Biochemist: A tyrosine projects from a beta strand of our target, a TonB family protein, within the site that an 83-residue minibinder is meant to cover.

The target sequence is MAPSGYADTVKNKVIAQIKRPEGAVYKPPPGYKGDPNDFKRQCYIPYEITVDAQGRMLSYEIDRCGDELLDAAAERAIRQAGPFPAPPAGGAAQYTIYGTAIFIK

The starting binder is SLIDRFFRREFGDVEPFHFSLRNNRREIRRLRRLFRERGIDFRADPLPPRFEGDRIVPGGELIFRLPENREVIFSLEDLIRAQ

How do the two fit together?

Structural biologist: The structures and binding effects here are all predictions, and experiments might show otherwise. That tyrosine is target Y98, and binder I3, V72 and F74 gather around it. The binder's fifth strand pairs with the target backbone from A93 to Y98. On the first helix, binder L2 nestles between target residues 46–48 and 61–63, while on the third, binder D78 forms a salt bridge with target K11.

Biochemist: Each round mutates the current lead, for now the starting binder. What does L47N do?

Structural biologist: It is predicted to leave binding about the same. Neither leucine nor asparagine at this loop position makes lasting contact with the target, and the mutation is not kept.

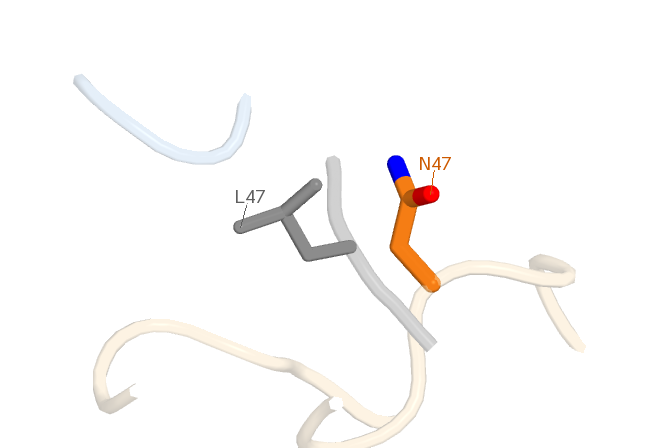
Binder L47N, with the old binder overlaid on the new pose, shows the old side chain in gray and the new in orange, with no target residue near enough to appear in blue. Here and below, any dashes link polar atoms that lie close in one sampled model; the text goes by what most predictions agree on, which may be fewer bonds.

Biochemist: And N23S, in another loop?

Structural biologist: Predicted binding is essentially unchanged. One small polar side chain replaces another, neither engages the target, and the starting binder remains the current lead.

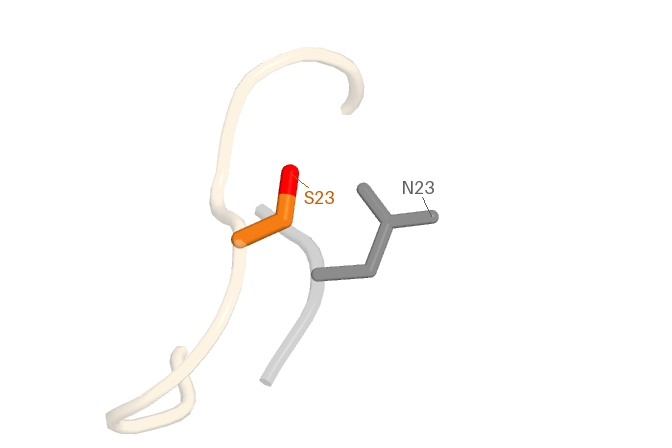
Binder N23S is shown with no target residue nearby.

Biochemist: What about P46Q?

Structural biologist: It is predicted to impair binding. This binder loop residue stays off the target, but contacts shift elsewhere. Hydrogen bonds form to target G91 and K11, binder L2 trades target P46 for Y98, and binder A82 and E61 lose their packing. Proline restricts the backbone, so it may help position the binding face indirectly.

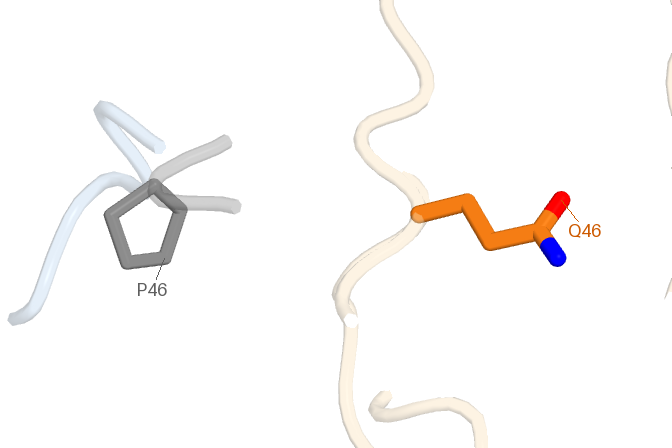
Binder P46Q is shown with the old binder overlaid on the new pose and no target residue in range.

Biochemist: How does L2F/P46G/R81K fare?

Structural biologist: It is predicted to bind far more weakly, and no reliable bound arrangement emerges. In the current lead, L2 sits snugly against the target and R81, on the third helix, lies against target Y44 and T100. A bulkier ring, a looser loop or the loss of arginine's flat end could each hurt, but their effects cannot be separated.

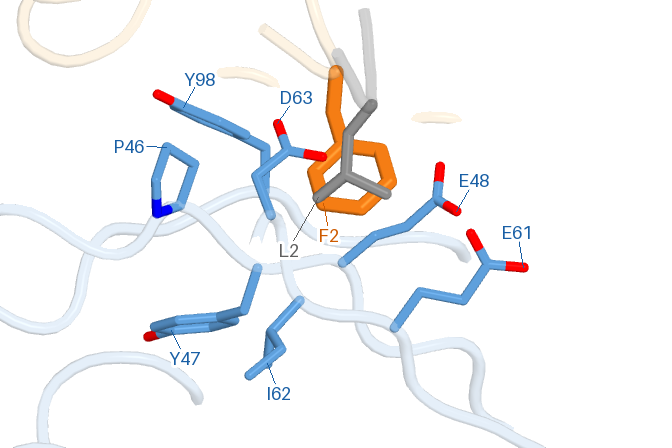
Binder L2F is shown with target P46, Y47, E48, E61, I62, D63 and Y98.

Biochemist: What happens with V72M, on the fifth strand?

Structural biologist: This is predicted to impair binding severely. Valine rests against target T96 and Y98, whereas the methionine variant cannot be placed with confidence. A short side chain that favors strands probably suits this spot better than a long, flexible one.

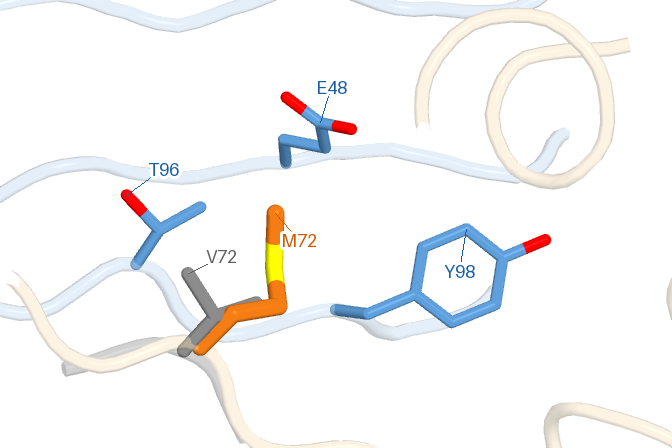
Binder V72M is shown beside target E48, T96 and Y98.

Biochemist: And L2G/R43E/R65I?

Structural biologist: That variant is predicted to bind far more weakly, with its position on the target uncertain. Glycine removes the well-packed L2 side chain. The other mutations remove positive charges from strand residues that touch target M1, only faintly in the case of R65. Losing the leucine is a plausible cause, though it is not isolated.

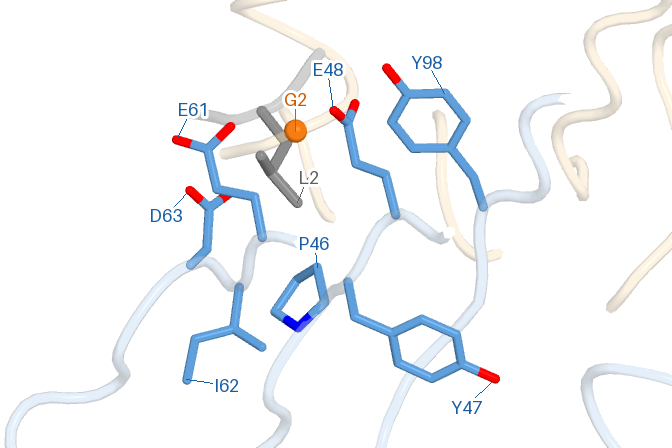
Binder L2G, with the variant overlaid on the earlier pose, is shown among target P46, Y47, E48, E61, I62, D63 and Y98.

Biochemist: What does A82R do at the end of the third helix?

Structural biologist: It is predicted to impair binding. Alanine's methyl group touches target P46, while arginine finds no stable partner, and binder L2 also shifts from that proline to target Y98. The small nonpolar contact seems poorly suited to a long, charged residue.

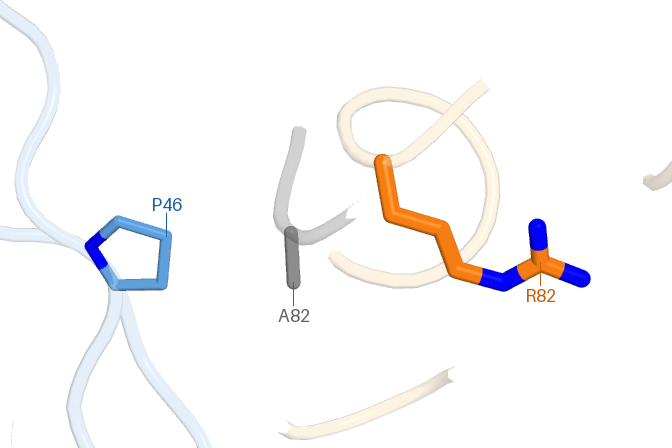
Binder A82R is shown near target P46.

Biochemist: How about S75T, on the fifth strand?

Structural biologist: The binder is predicted to bind more weakly. Serine only grazes target K11, and threonine both packs against it and hydrogen-bonds to it. However, binder V72 loses target T96, and binder A82 loses target P46. The local gain may come at the expense of the wider fit.

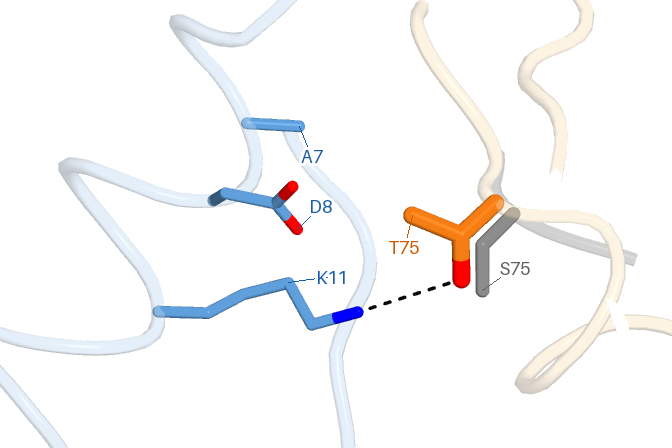
Binder S75T is shown with target A7, D8 and K11.

Biochemist: And V72I?

Structural biologist: It is predicted to impair binding greatly, leaving no dependable model of the complex. Isoleucine keeps valine's branching and strand preference and adds just one carbon. Taken with methionine, this suggests that size is the problem, with little spare room beside target T96 and Y98.

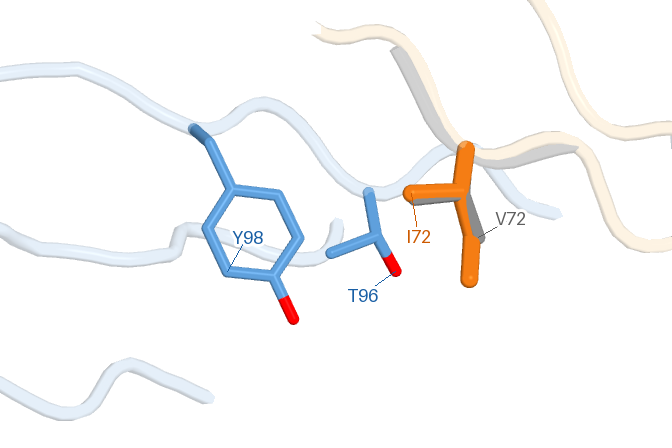
Binder V72I is shown beside target T96 and Y98.

Biochemist: What comes of P58D, on the third strand?

Structural biologist: It is predicted to improve binding, and this variant becomes the current lead. Proline has no lasting target contact, and aspartate merely brushes target A2, which hardly explains the gain. Proline lacks a backbone amide hydrogen, so replacing it may let the strand settle better.

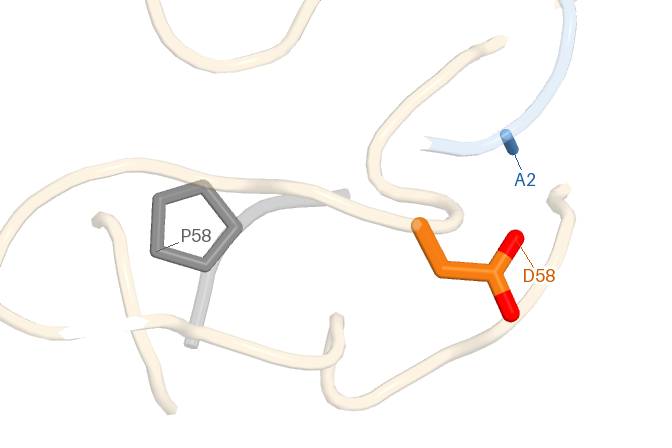
Binder P58D is shown near target A2, with the old binder overlaid on the new pose.

Biochemist: With D58 in place, what does N24L do?

Structural biologist: That variant is predicted to bind more weakly. The loop residue is off the interface before and after. Binder I73 gains packing against target Y95, but the contacts do not account for the decline.

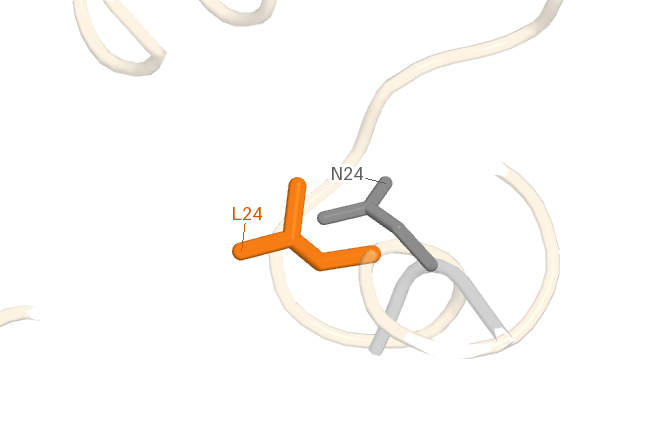
Binder N24L is shown with no target residue close by.

Biochemist: And L47N on this background?

Structural biologist: Here it is predicted to impair binding. The position still makes no lasting target contact, but binder R5 loses its salt bridge to target D63. A mutation that is neutral in one design can apparently carry a cost in a close relative.

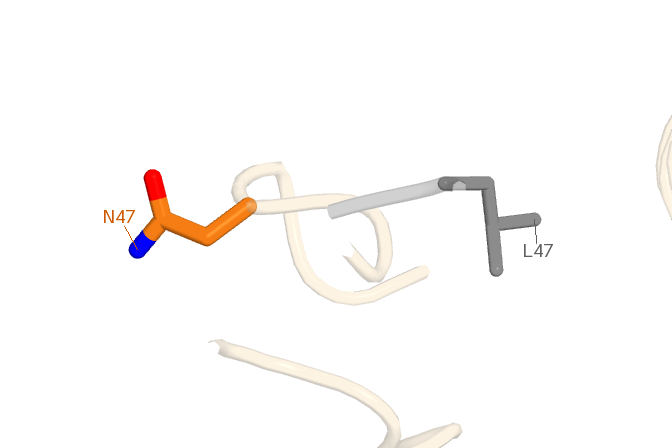
Binder L47N is shown with the old binder overlaid on the new pose and no target residue nearby.

Biochemist: What about F35S, on the second helix?

Structural biologist: It is predicted to improve binding, and it joins P58D in the current lead. Neither side chain engages the target. Elsewhere, binder R5 switches a salt bridge from target D63 to E48, and binder R81 gains packing against target I102. Removing the large ring may subtly reposition the helices.

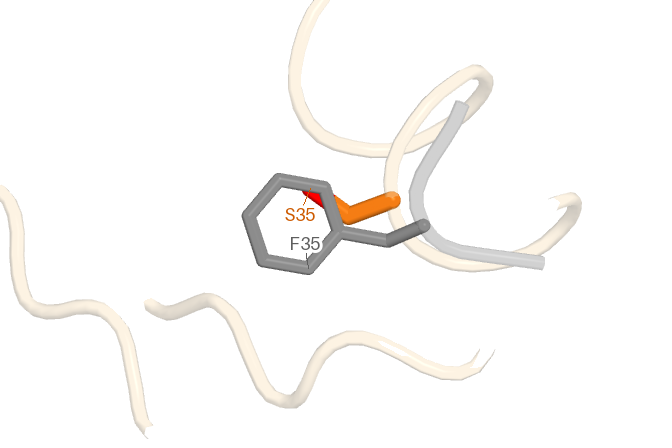
Binder F35S is shown with no target residue in range.

Biochemist: How does the round with N24L/D45F/L47N go?

Structural biologist: Binding is predicted to stay about level, so the current lead stands. The two loop positions and position 45, on the first strand, remain off the interface. N24L and L47N are each unfavorable on the previous lead, so either D45F or the new background may offset them.

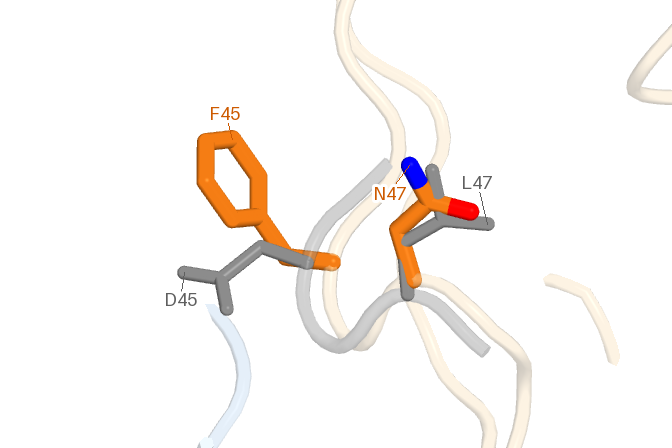
Binder D45F and L47N are shown with no target residue nearby.

Biochemist: Back on the fifth strand, what does F74Q do?

Structural biologist: It is predicted to impair binding sharply. Phenylalanine lies against target Y98, and with glutamine the binder has no convincing placement. A polar amide probably cannot replace the broad nonpolar surface that one aromatic ring offers another.

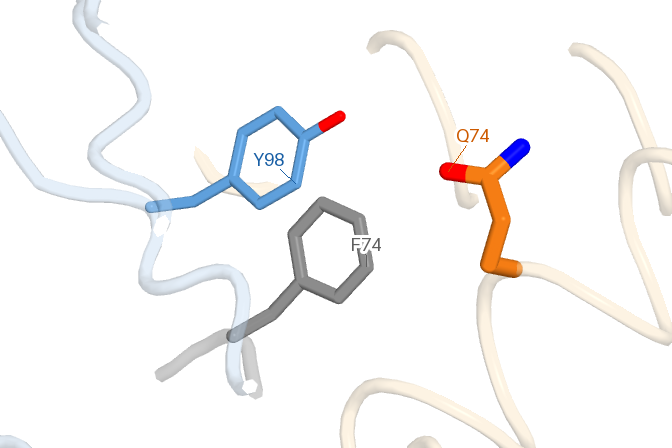
Binder F74Q is shown beside target Y98, with the variant overlaid on the earlier pose.

Biochemist: And L2F/E71M/S75Q?

Structural biologist: This combination is predicted to bind far more weakly. Binder F2 reaches target P46 and Y98 but loses leucine's backbone hydrogen bond to target D63. On the fifth strand, M71 keeps the backbone pairing but gives up glutamate's hydrogen bond to target A2, while Q75 gains hydrogen bonds to target D8 and K11. Binder R5 also loses target E48, and binder V72 loses target T96. The larger residues may gain contacts by disturbing more useful ones, though no single mutation can be blamed.

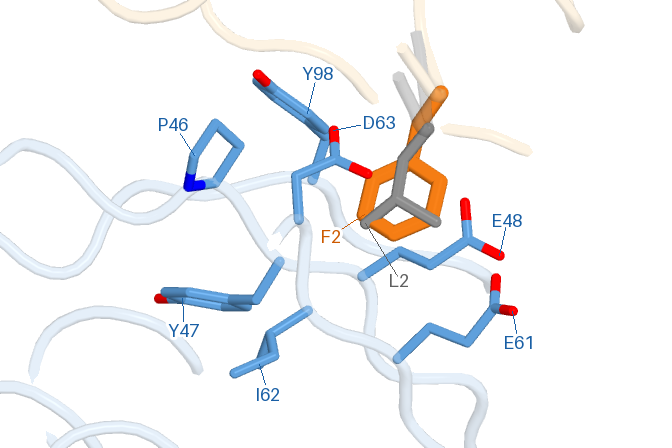
Binder L2F is shown among target P46, Y47, E48, E61, I62, D63 and Y98.

Biochemist: What happens with L2N/R65P/I73T?

Structural biologist: Together they are predicted to impair binding heavily. Binder N2 keeps the backbone bond to target D63 and touches Y98, but loses leucine's extensive packing. Binder T73 retains both the strand pairing and the contact with target A7. Proline at 65 drops a faint contact with target M1 and could distort the fourth strand. Lost hydrophobic packing and a strained sheet may both contribute.

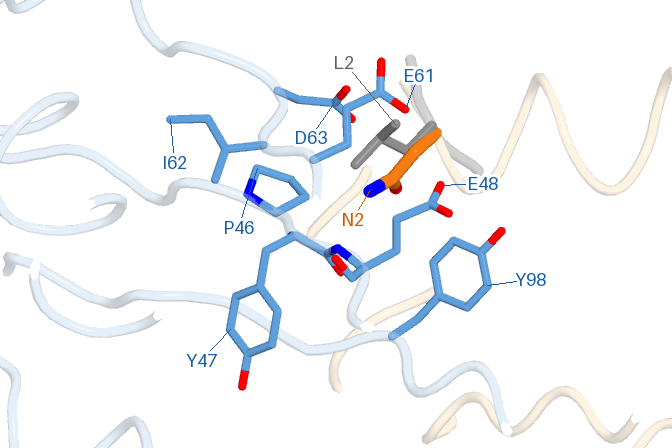
Binder L2N is shown with target P46, Y47, E48, E61, I62, D63 and Y98.

Biochemist: How about D41I/R65N/E71D?

Structural biologist: This variant is predicted to bind more tightly and becomes the current lead. The shorter D71 leaves target M1 and A2 for A92, keeping its packing against Y95 and its backbone bonds to Q94 and T96. Binder residue 65 likewise moves its light touch from target M1 to A92, while position 41, on the first strand, stays off the interface. Binder N69 gains a hydrogen bond to target G91 but loses one to Q94 and its packing against A93, and binder R81 loses target I102. A better fit to the target loop around A92 is plausible, but the credit belongs to the set.

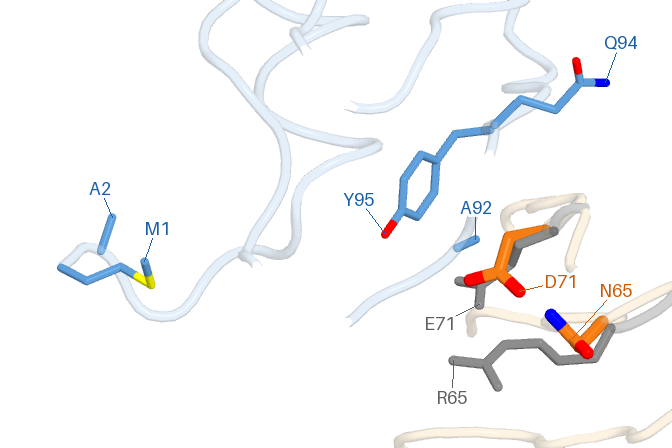
Binder E71D and R65N are shown with target M1, A2, A92, Q94 and Y95.

Biochemist: And L2Y/D71Q/F74W?

Structural biologist: It is predicted to bind far more weakly, with no trustworthy docked structure. All three mutations enlarge interface residues: L2 against target Y47 and its neighbors, D71 against target A92 and Y95, and F74 against target Y98. Crowding is a reasonable guess, though its source is unresolved.

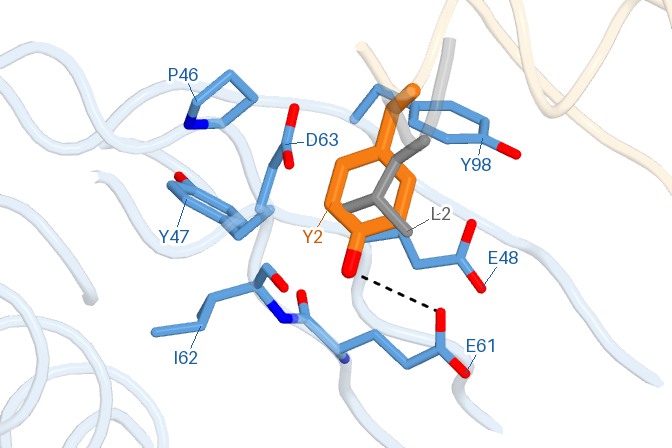
Binder L2Y is shown among target P46, Y47, E48, E61, I62, D63 and Y98.

Biochemist: Which design comes out best overall?

Structural biologist: The one carrying F35S/D41I/P58D/R65N/E71D. It is predicted to bind far more tightly than the starting binder, and its interface is modelled with confidence.

Its sequence is SLIDRFFRREFGDVEPFHFSLRNNRREIRRLRRLSRERGIIFRADPLPPRFEGDRIVDGGELIFNLPENRDVIFSLEDLIRAQ

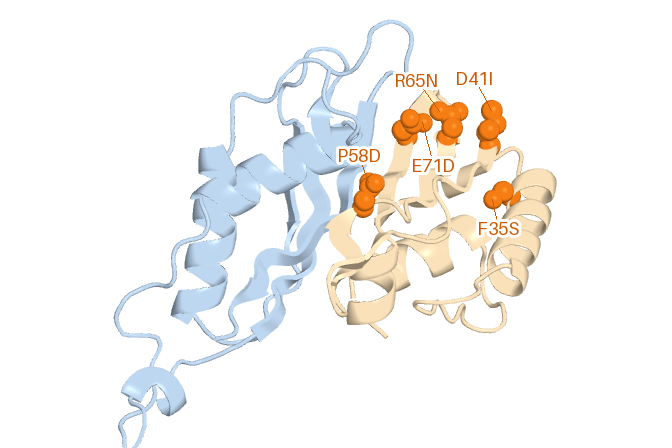
The final complex shows the target in pale blue and the binder in pale orange, with the side chains of F35S/D41I/P58D/R65N/E71D as orange spheres.

Biochemist: So what does this target want from a binder?

Structural biologist: The predictions favor a strand whose backbone pairs with target A93 through Y98, here using binder N69, D71 and I73. Around target Y98 they favor a close nonpolar fit from binder I3, a compact valine at 72 and phenylalanine at 74. Leucine suits binder position 2, although every replacement there comes with other mutations. At the edges, binder R5 offers positive charge to target E48 and E61, binder D78 offers negative charge to target K11, and binder R81 lies against target Y44.

The predictions disfavor enlarging binder V72, putting glutamine at 74 or arginine at 82, and adding contacts at 75 at the cost of packing elsewhere. They favor leaving the nonpolar center intact and adjusting its rim and the scaffold behind it, judging each mutation in the design that will carry it.